Biochemist: The target is a DUF1987 domain-containing protein from Bacteroidota, possibly just one domain of it.

Its sequence is: MDVLSIKGTSQYPEVLLNKKKGSLEFSGNSLPEDAKGFFEPIIDWINDYIQSPCEQTTISFRMIYYNTPSSKIIFQLLKKFEGIQKNEQSKVLVHWYYADDDIDMREAGGDYSENVKIPFKLIAYKE

The starting minibinder is: AEERRQQYEILRGEIVRRLRRAAARIAGGNRELEARLLRPVRAINAVLRAIIPRLTRIDAALERQ

The two are predicted to dock like this:
């Protein structure tokens, strides 16, 4: 209940959600054929978390690739956290990691940052 | 409505990036060919930017039915 952990594969992201830390971590690839089904337990966890969130919430993305259905779900998740920040229930920060030569992933993080009212840190890393 | 516009803007960025990646793959390191292939990508981006307000309006109309 307090921790949701999903091991990543070549098609599904690694997910680590921790209520006590106020920490959500997503990494790897997201290419689910049934994105709603895969993300359902993650959305359920988030809906419960936002009832009594931590004073600070950190959401980390270290994605390599994700398909369009995953992209839409990411937006929906971010809107939920935008809501608890707007209501002053939690200070939300997004860490968006991208390989320093992956201009596409950097631009993707920028697009989310411009379209949700949550502070983003776009963080380059070397592979 | 605003949320749908925001989502369409994110999707526009994804489409444009996929088209740029395809152009780079086809060009295979040929910088002049890549530049030629990117010209229609920029035109497509301009079209997508122009139609997003209309797509948002159409979605609102369909919800009223």
């Amino acid at each position: 209940m307090d921790v949701l952990s999903i091991k990543g594969t070549s098609q599904y992201p690694e997910v680590l959600l921790n209520k006590k830390k106020g920490s959500l971590e997503f990494s790897g690839n997201s290419l689910p054929e049934d994105a709603k089904g895969f993300f359902e337990p993650i959305i359920d966890w988030i809906n419960d978390y936002i009832q009594s969130p931590c004073e600070q919430t950190t959401i980390s993305f270290r994605m390599i690739y994700y398909n369009t259905p995953s992209s839409k779900i990411i937006f929906q998740l971010l809107k939920k956290f935008e809501g608890i920040q707007k209501n002053e229930q939690s200070k939300v920060l997004v860490h968006w990691y991208y390989a320093d030569d992956d201009i596409d992933m950097r631009e993707a993080g920028g697009d989310y940052s411009e379209n949700v009212k949550i502070p983003f840190k776009l963080i380059a890393y070397k592979e | 409505a605003e949320e749908r516009r925001q989502q369409y803007e994110i999707l526009r960025g994804e489409i444009v990036r996929r088209l740029r990646r395809a152009a780079a793959r086809i060009a295979g390191g040929n910088r002049e060919l890549e530049a030629r292939l990117l010209r229609p990508v920029r035109a497509i981006n301009a079209v997508l930017r122009a139609i997003i307000p209309r797509l948002t309006r159409i979605d609102a109309a369909l919800e009223r039915q």

What is the site like?

Structural biologist: It is mostly helical. The target's aromatic Phe75 and Tyr112 are accompanied by basic Lys72 and Lys79, polar Thr68, Ser71 and Asn115, and an acidic patch of Asp104, Glu107 and Asp111. The binder lays its first helix across them. All structures and binding effects here come from computation, not measurement.

Biochemist: Each trial mutates the best binder so far, the parent. What comes of histidine in place of Glu9, with tryptophan in place of Leu11?

Structural biologist: Predicted affinity is far lower. In the parent's first helix, Glu9 grazes target Asn115 and Leu11 rests against target Lys72. The variant cannot be placed reliably. Tryptophan may be too bulky, but either mutation could be responsible.

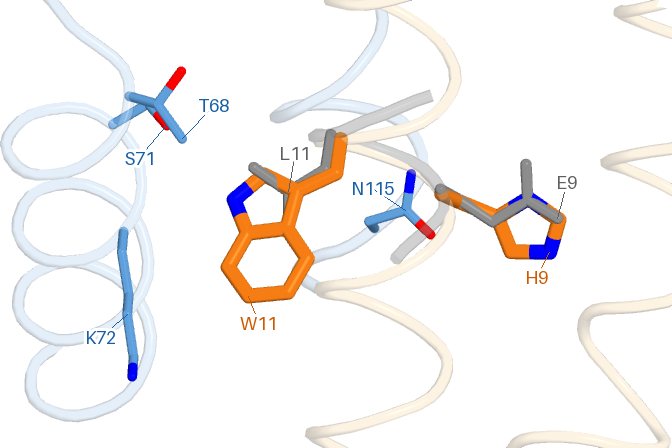
Histidine in place of Glu9 and tryptophan in place of Leu11 near target Lys72 and Asn115, with old side chains gray, new ones orange and target residues blue. Dashes in these pictures mark polar contacts in a single prediction; the text counts only contacts that most of the models share.

Biochemist: And leucine in place of Ile10, with methionine in place of Arg21?

Structural biologist: That ranks far worse, with no dependable pose. Binder Ile10 nestles among target Phe75, Asp111, Tyr112 and Asn115, while Arg21, farther along the helix, forms a salt bridge with target Asp104. Altered branching, lost charge or both may be costly.

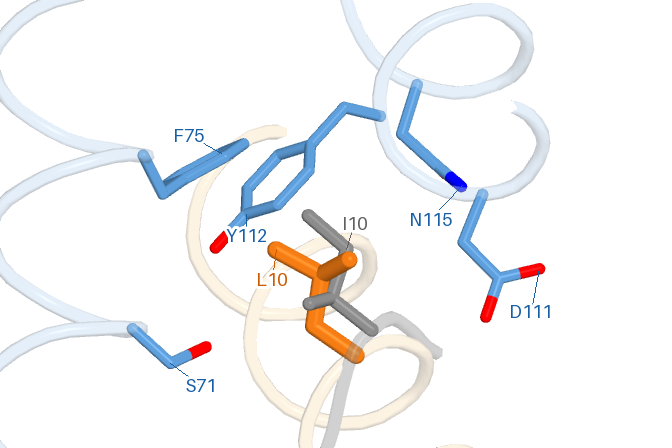
Leucine in place of Ile10, overlaid on the parent's pose, with target Phe75 and Tyr112.

Biochemist: What about lysine in place of Glu14?

Structural biologist: Predicted affinity is much lower. Glu14, midway along the binding face, hydrogen-bonds to target Ser71, and the variant's position is uncertain. Lysine cannot accept that bond, and target Lys72 may repel it.

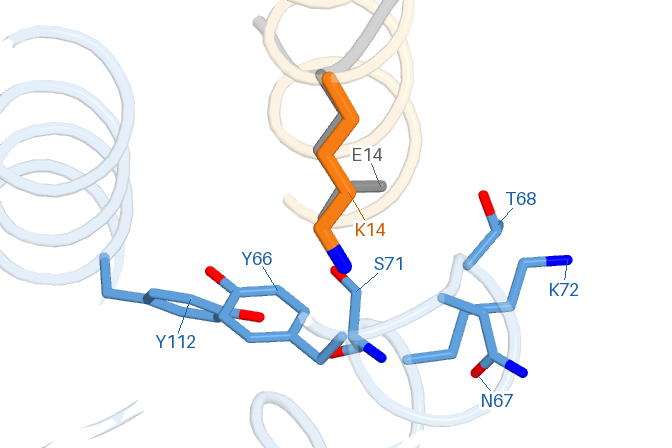
Lysine in place of Glu14, overlaid on the parent's pose, with target Thr68, Ser71 and Lys72.

Biochemist: How does valine in place of both Ile10 and Leu11 fare?

Structural biologist: It ranks far worse and has no convincing placement. Valine is hydrophobic but shorter, so it may fall short of the target's aromatic rings from position 10, or its Lys72 from position 11. This trial cannot separate the two.

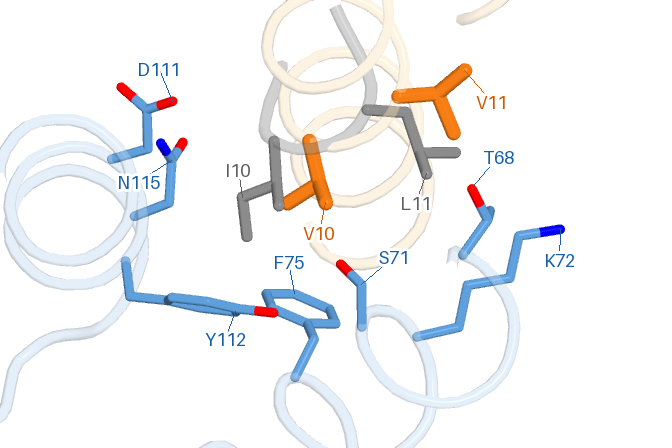
Valine in place of Ile10 and Leu11, overlaid on the parent's pose, with target Lys72, Phe75 and Tyr112.

Biochemist: Threonine in place of Gln7, with proline in place of Glu9?

Structural biologist: Again, predicted affinity is far lower. The parent's Gln7 lies against target Phe75 and its Glu9 skims target Asn115, but the variant's contacts are unresolved. Proline may disrupt the helix, though threonine could contribute.

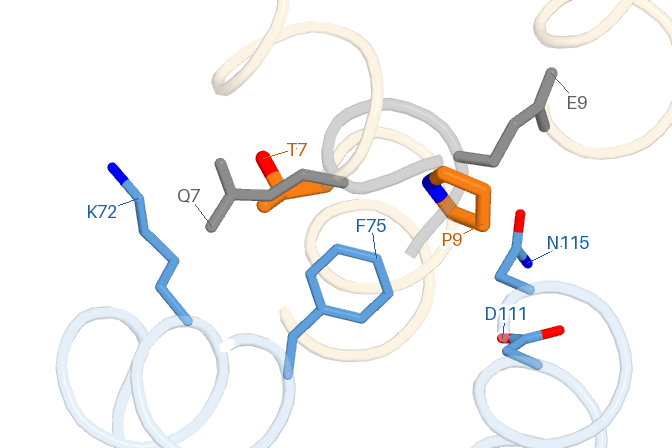
Threonine in place of Gln7 and proline in place of Glu9, with target Phe75 and Asn115.

Biochemist: And isoleucine in place of Gln7?

Structural biologist: This ranks better and becomes the parent. Isoleucine keeps the contact with target Phe75 and adds target Lys72. A hydrophobic side chain plausibly suits both the ring and the lysine's hydrocarbon stem.

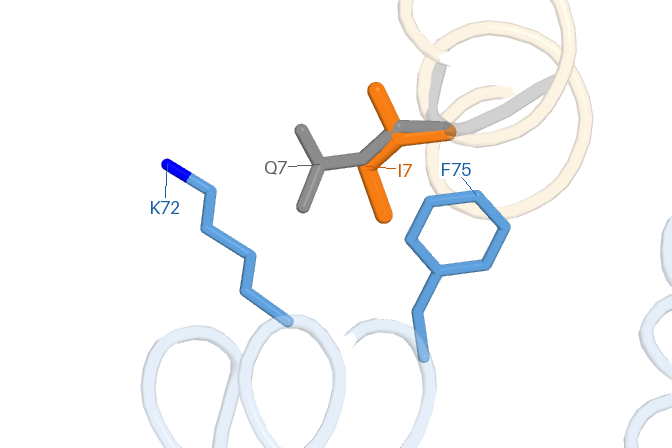
Isoleucine in place of Gln7, with target Lys72 and Phe75.

Biochemist: What does leucine in place of Arg5 do?

Structural biologist: It lowers predicted affinity. Arg5, early in the binder's first helix, only brushes target Asn115, and leucine makes no lasting contact. So faint a contact hardly explains the loss.

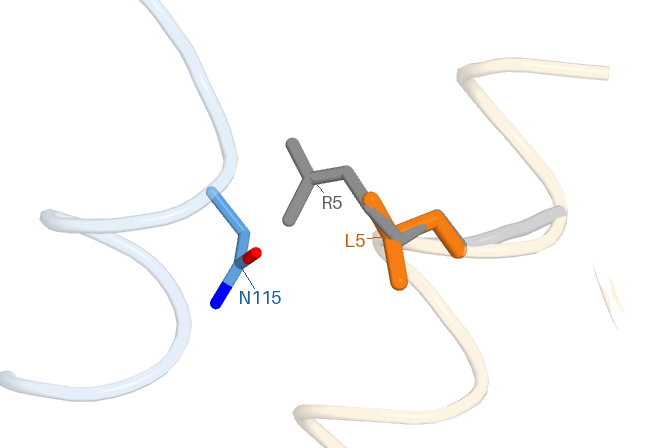
Leucine in place of Arg5, with target Asn115.

Biochemist: How about methionine in place of Glu9?

Structural biologist: Predicted affinity is higher, and the mutation is kept. Glutamate grazed target Asn115, and methionine only grazes that residue and target Asp111. Elsewhere, binder Arg12 gains a salt bridge to Asp111, while binder Glu3 leaves target Phe75. Removing a negative charge beside the acidic patch may favor the new bridge. Histidine and proline also removed it, but came with other mutations.

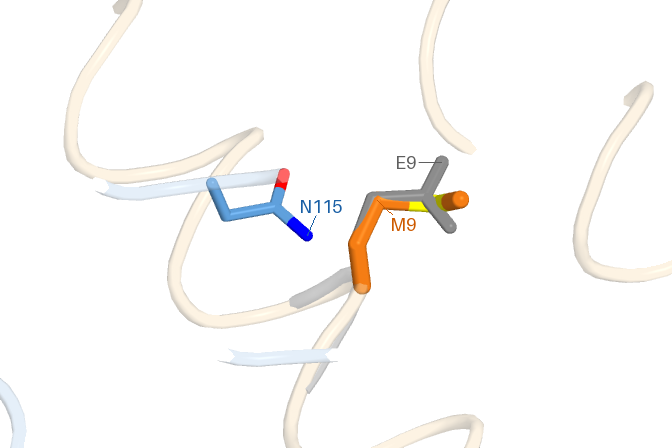
Methionine in place of Glu9, with target Asn115.

Biochemist: And methionine in place of Arg20?

Structural biologist: The design ranks worse. From the binder's first helix, Arg20 forms salt bridges with target Asp104 and Glu107. Methionine holds no steady contact, probably because this patch calls for positive charge.

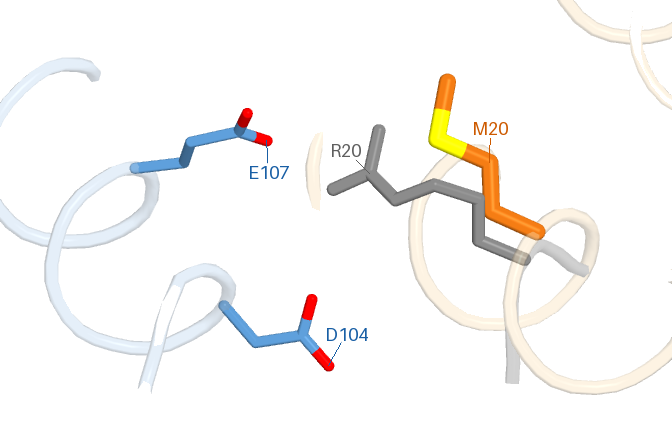
Methionine in place of Arg20, with target Asp104 and Glu107.

Biochemist: What happens with glutamate in place of Arg21?

Structural biologist: Predicted affinity is far lower. The salt bridge to target Asp104 disappears and the binder adopts a different pose, where glutamate lightly touches target Leu31 and Tyr65. Repulsion from the acidic patch is a likely cause.

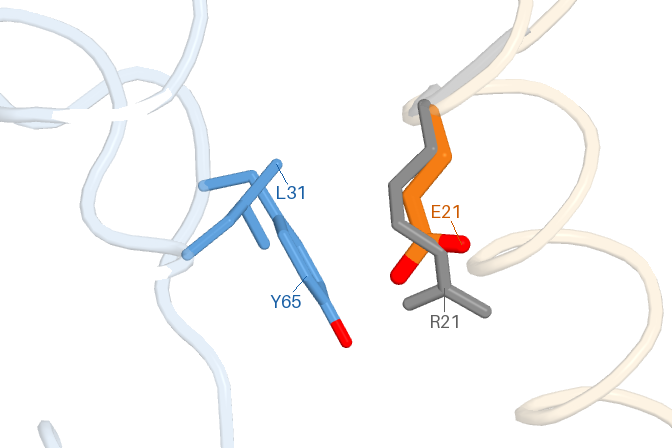
Glutamate in place of Arg21, with the parent overlaid on the variant's pose, beside target Leu31 and Tyr65.

Biochemist: Methionine in place of both Ile7 and Arg49?

Structural biologist: That ranks about the same, so the parent stays. Like isoleucine, binder Met7 sits against target Lys72 and Phe75, suggesting either hydrophobic residue serves. In the second helix, position 49 loses its glancing contact with target Asp111 and Glu114. Meanwhile, Phe75 regains binder Glu3 but loses binder Ile10.

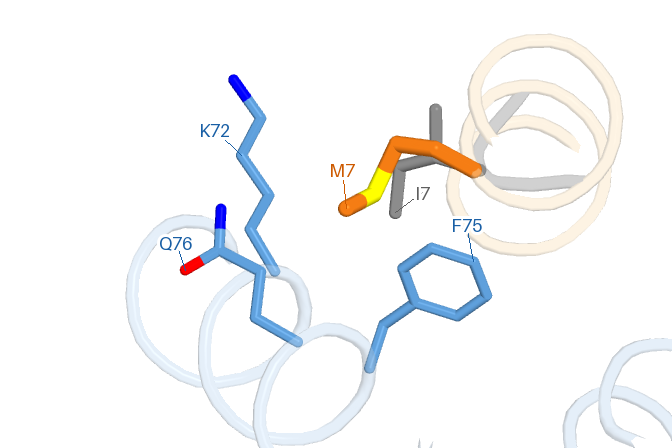
Methionine in place of Ile7, with target Lys72, Phe75 and Gln76.

Biochemist: What about alanine in place of Arg57?

Structural biologist: Predicted affinity is essentially unchanged, and the parent stands. Neither residue at this second-helix position steadily touches the target, which probably explains the tolerance.

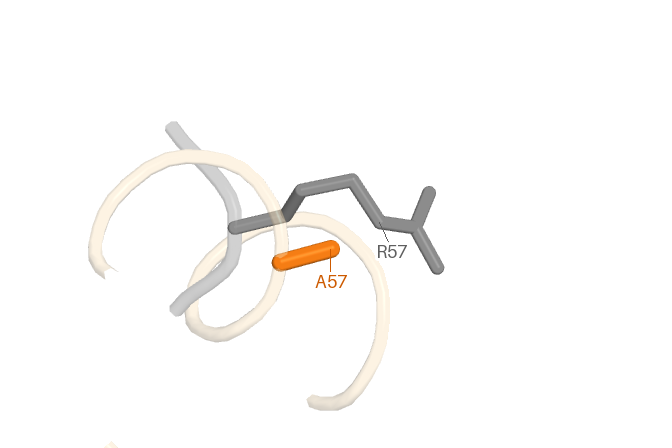
Alanine in place of Arg57, with no target residue close enough to draw.

Biochemist: And serine in place of Arg49?

Structural biologist: It ranks roughly level and is not kept. Serine gives up the light contact with target Asp111 and Glu114, while binder Glu3 returns to target Phe75. This arginine appears dispensable.

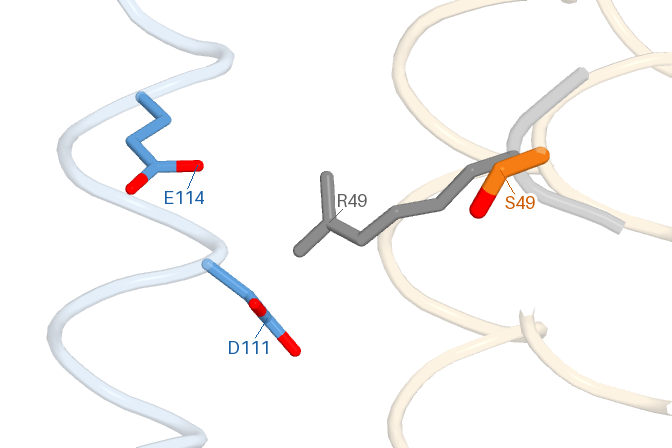
Serine in place of Arg49, with target Asp111 and Glu114.

Biochemist: What follows from proline in place of Gln6, with glutamate in place of Leu11?

Structural biologist: The pair ranks far worse, with no trustworthy pose. In the parent, Gln6 lies against target Phe75 and Asn115, and hydrogen-bonds to the target's Lys79 and Asn115 backbone. Proline cannot reproduce those bonds and may distort the first helix. Glutamate might pair with target Lys72, but could sacrifice leucine's packing there. Neither can be singled out.

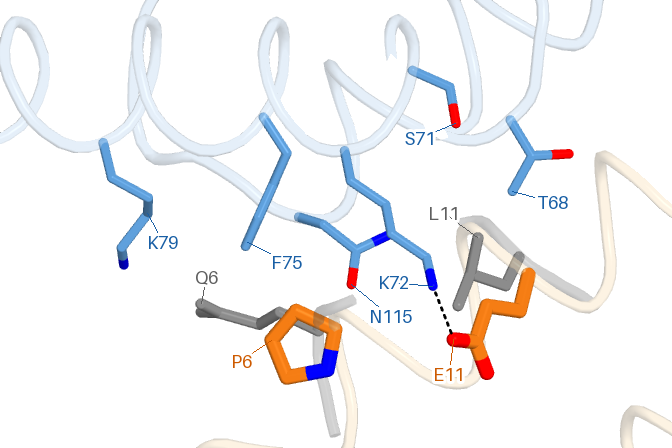
Proline in place of Gln6 and glutamate in place of Leu11, with target Lys72, Phe75, Lys79 and Asn115.

Biochemist: Asparagine in place of Arg12?

Structural biologist: Predicted affinity is much lower. The parent's salt bridge from the first helix's Arg12 to target Asp111 is lost, and asparagine finds no stable contact. It is presumably too short, and it lacks the charge.

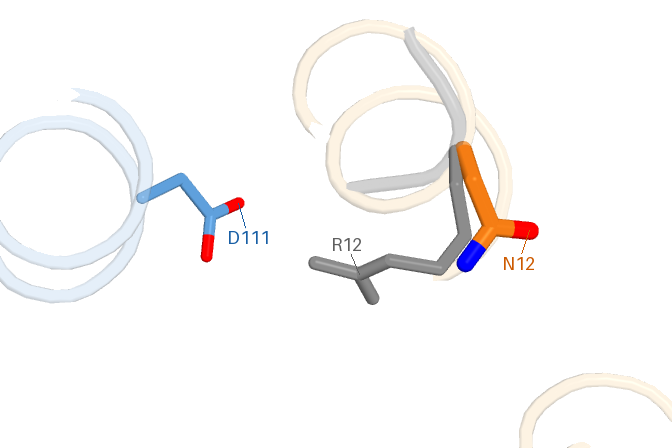
Asparagine in place of Arg12, with target Asp111.

Biochemist: What about arginine in place of Tyr8, with glutamate in place of Ala60?

Structural biologist: That ranks better, and both are carried forward. Neither position 8 in the first helix nor 60 in the second engages the target consistently, before or after. The contacts do not explain the gain, and neither mutation alone can be credited.

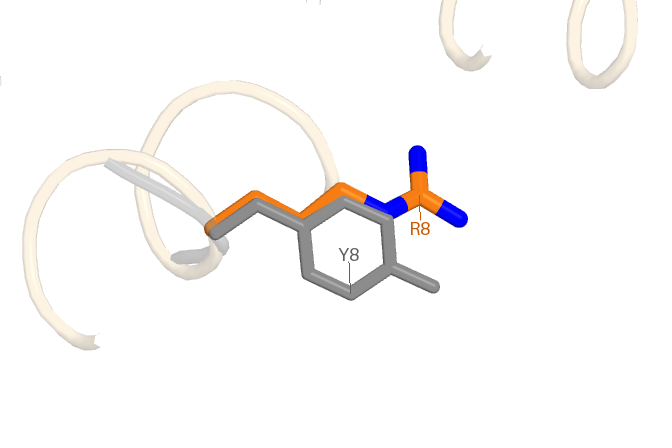
Arginine in place of Tyr8, with no target residue close enough to draw.

Biochemist: Which design is best overall?

Structural biologist: The one carrying Ile7, Arg8, Met9 and Glu60. It ranks far better than the start, and its interface is confidently predicted.

Its sequence is: AEERRQIRMILRGEIVRRLRRAAARIAGGNRELEARLLRPVRAINAVLRAIIPRLTRIDEALERQ

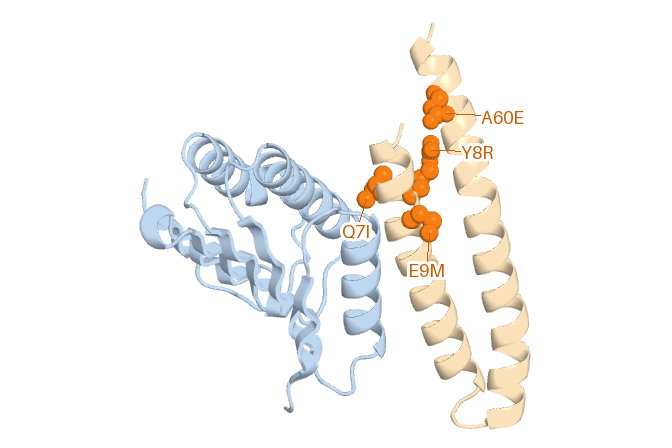
The final complex, with the target pale blue, the binder pale orange and side chains that differ from the start as orange spheres.

Biochemist: So what does this target want from a binder?

Structural biologist: The predictions favor a helix that combines hydrophobic packing with positive charge. Binder Ile7, Ile10 and Leu11 cover the target's Lys72, Phe75 and Tyr112 region, with methionine apparently tolerated at 7. Binder arginines at 12, 17, 20 and 21 meet the acidic patch. Hydrogen bonds run from binder Gln6 to target Lys79 and Asn115, from binder Glu14 to target Thr68 and Ser71, and from binder Arg18 to Thr68. At the edge, methionine is favored over glutamate at 9.

Support for binder positions 17 and 18 comes from contacts alone, and 6, 10 and 11 change only in paired mutations. Positions 49 and 57 look permissive, while Arg8 and Glu60 are favored together. The predictions argue against removing or reversing the charges at 12, 20 and 21, against lysine at 14 and, less certainly, against reshaping 10 and 11 or putting proline in the binding helix.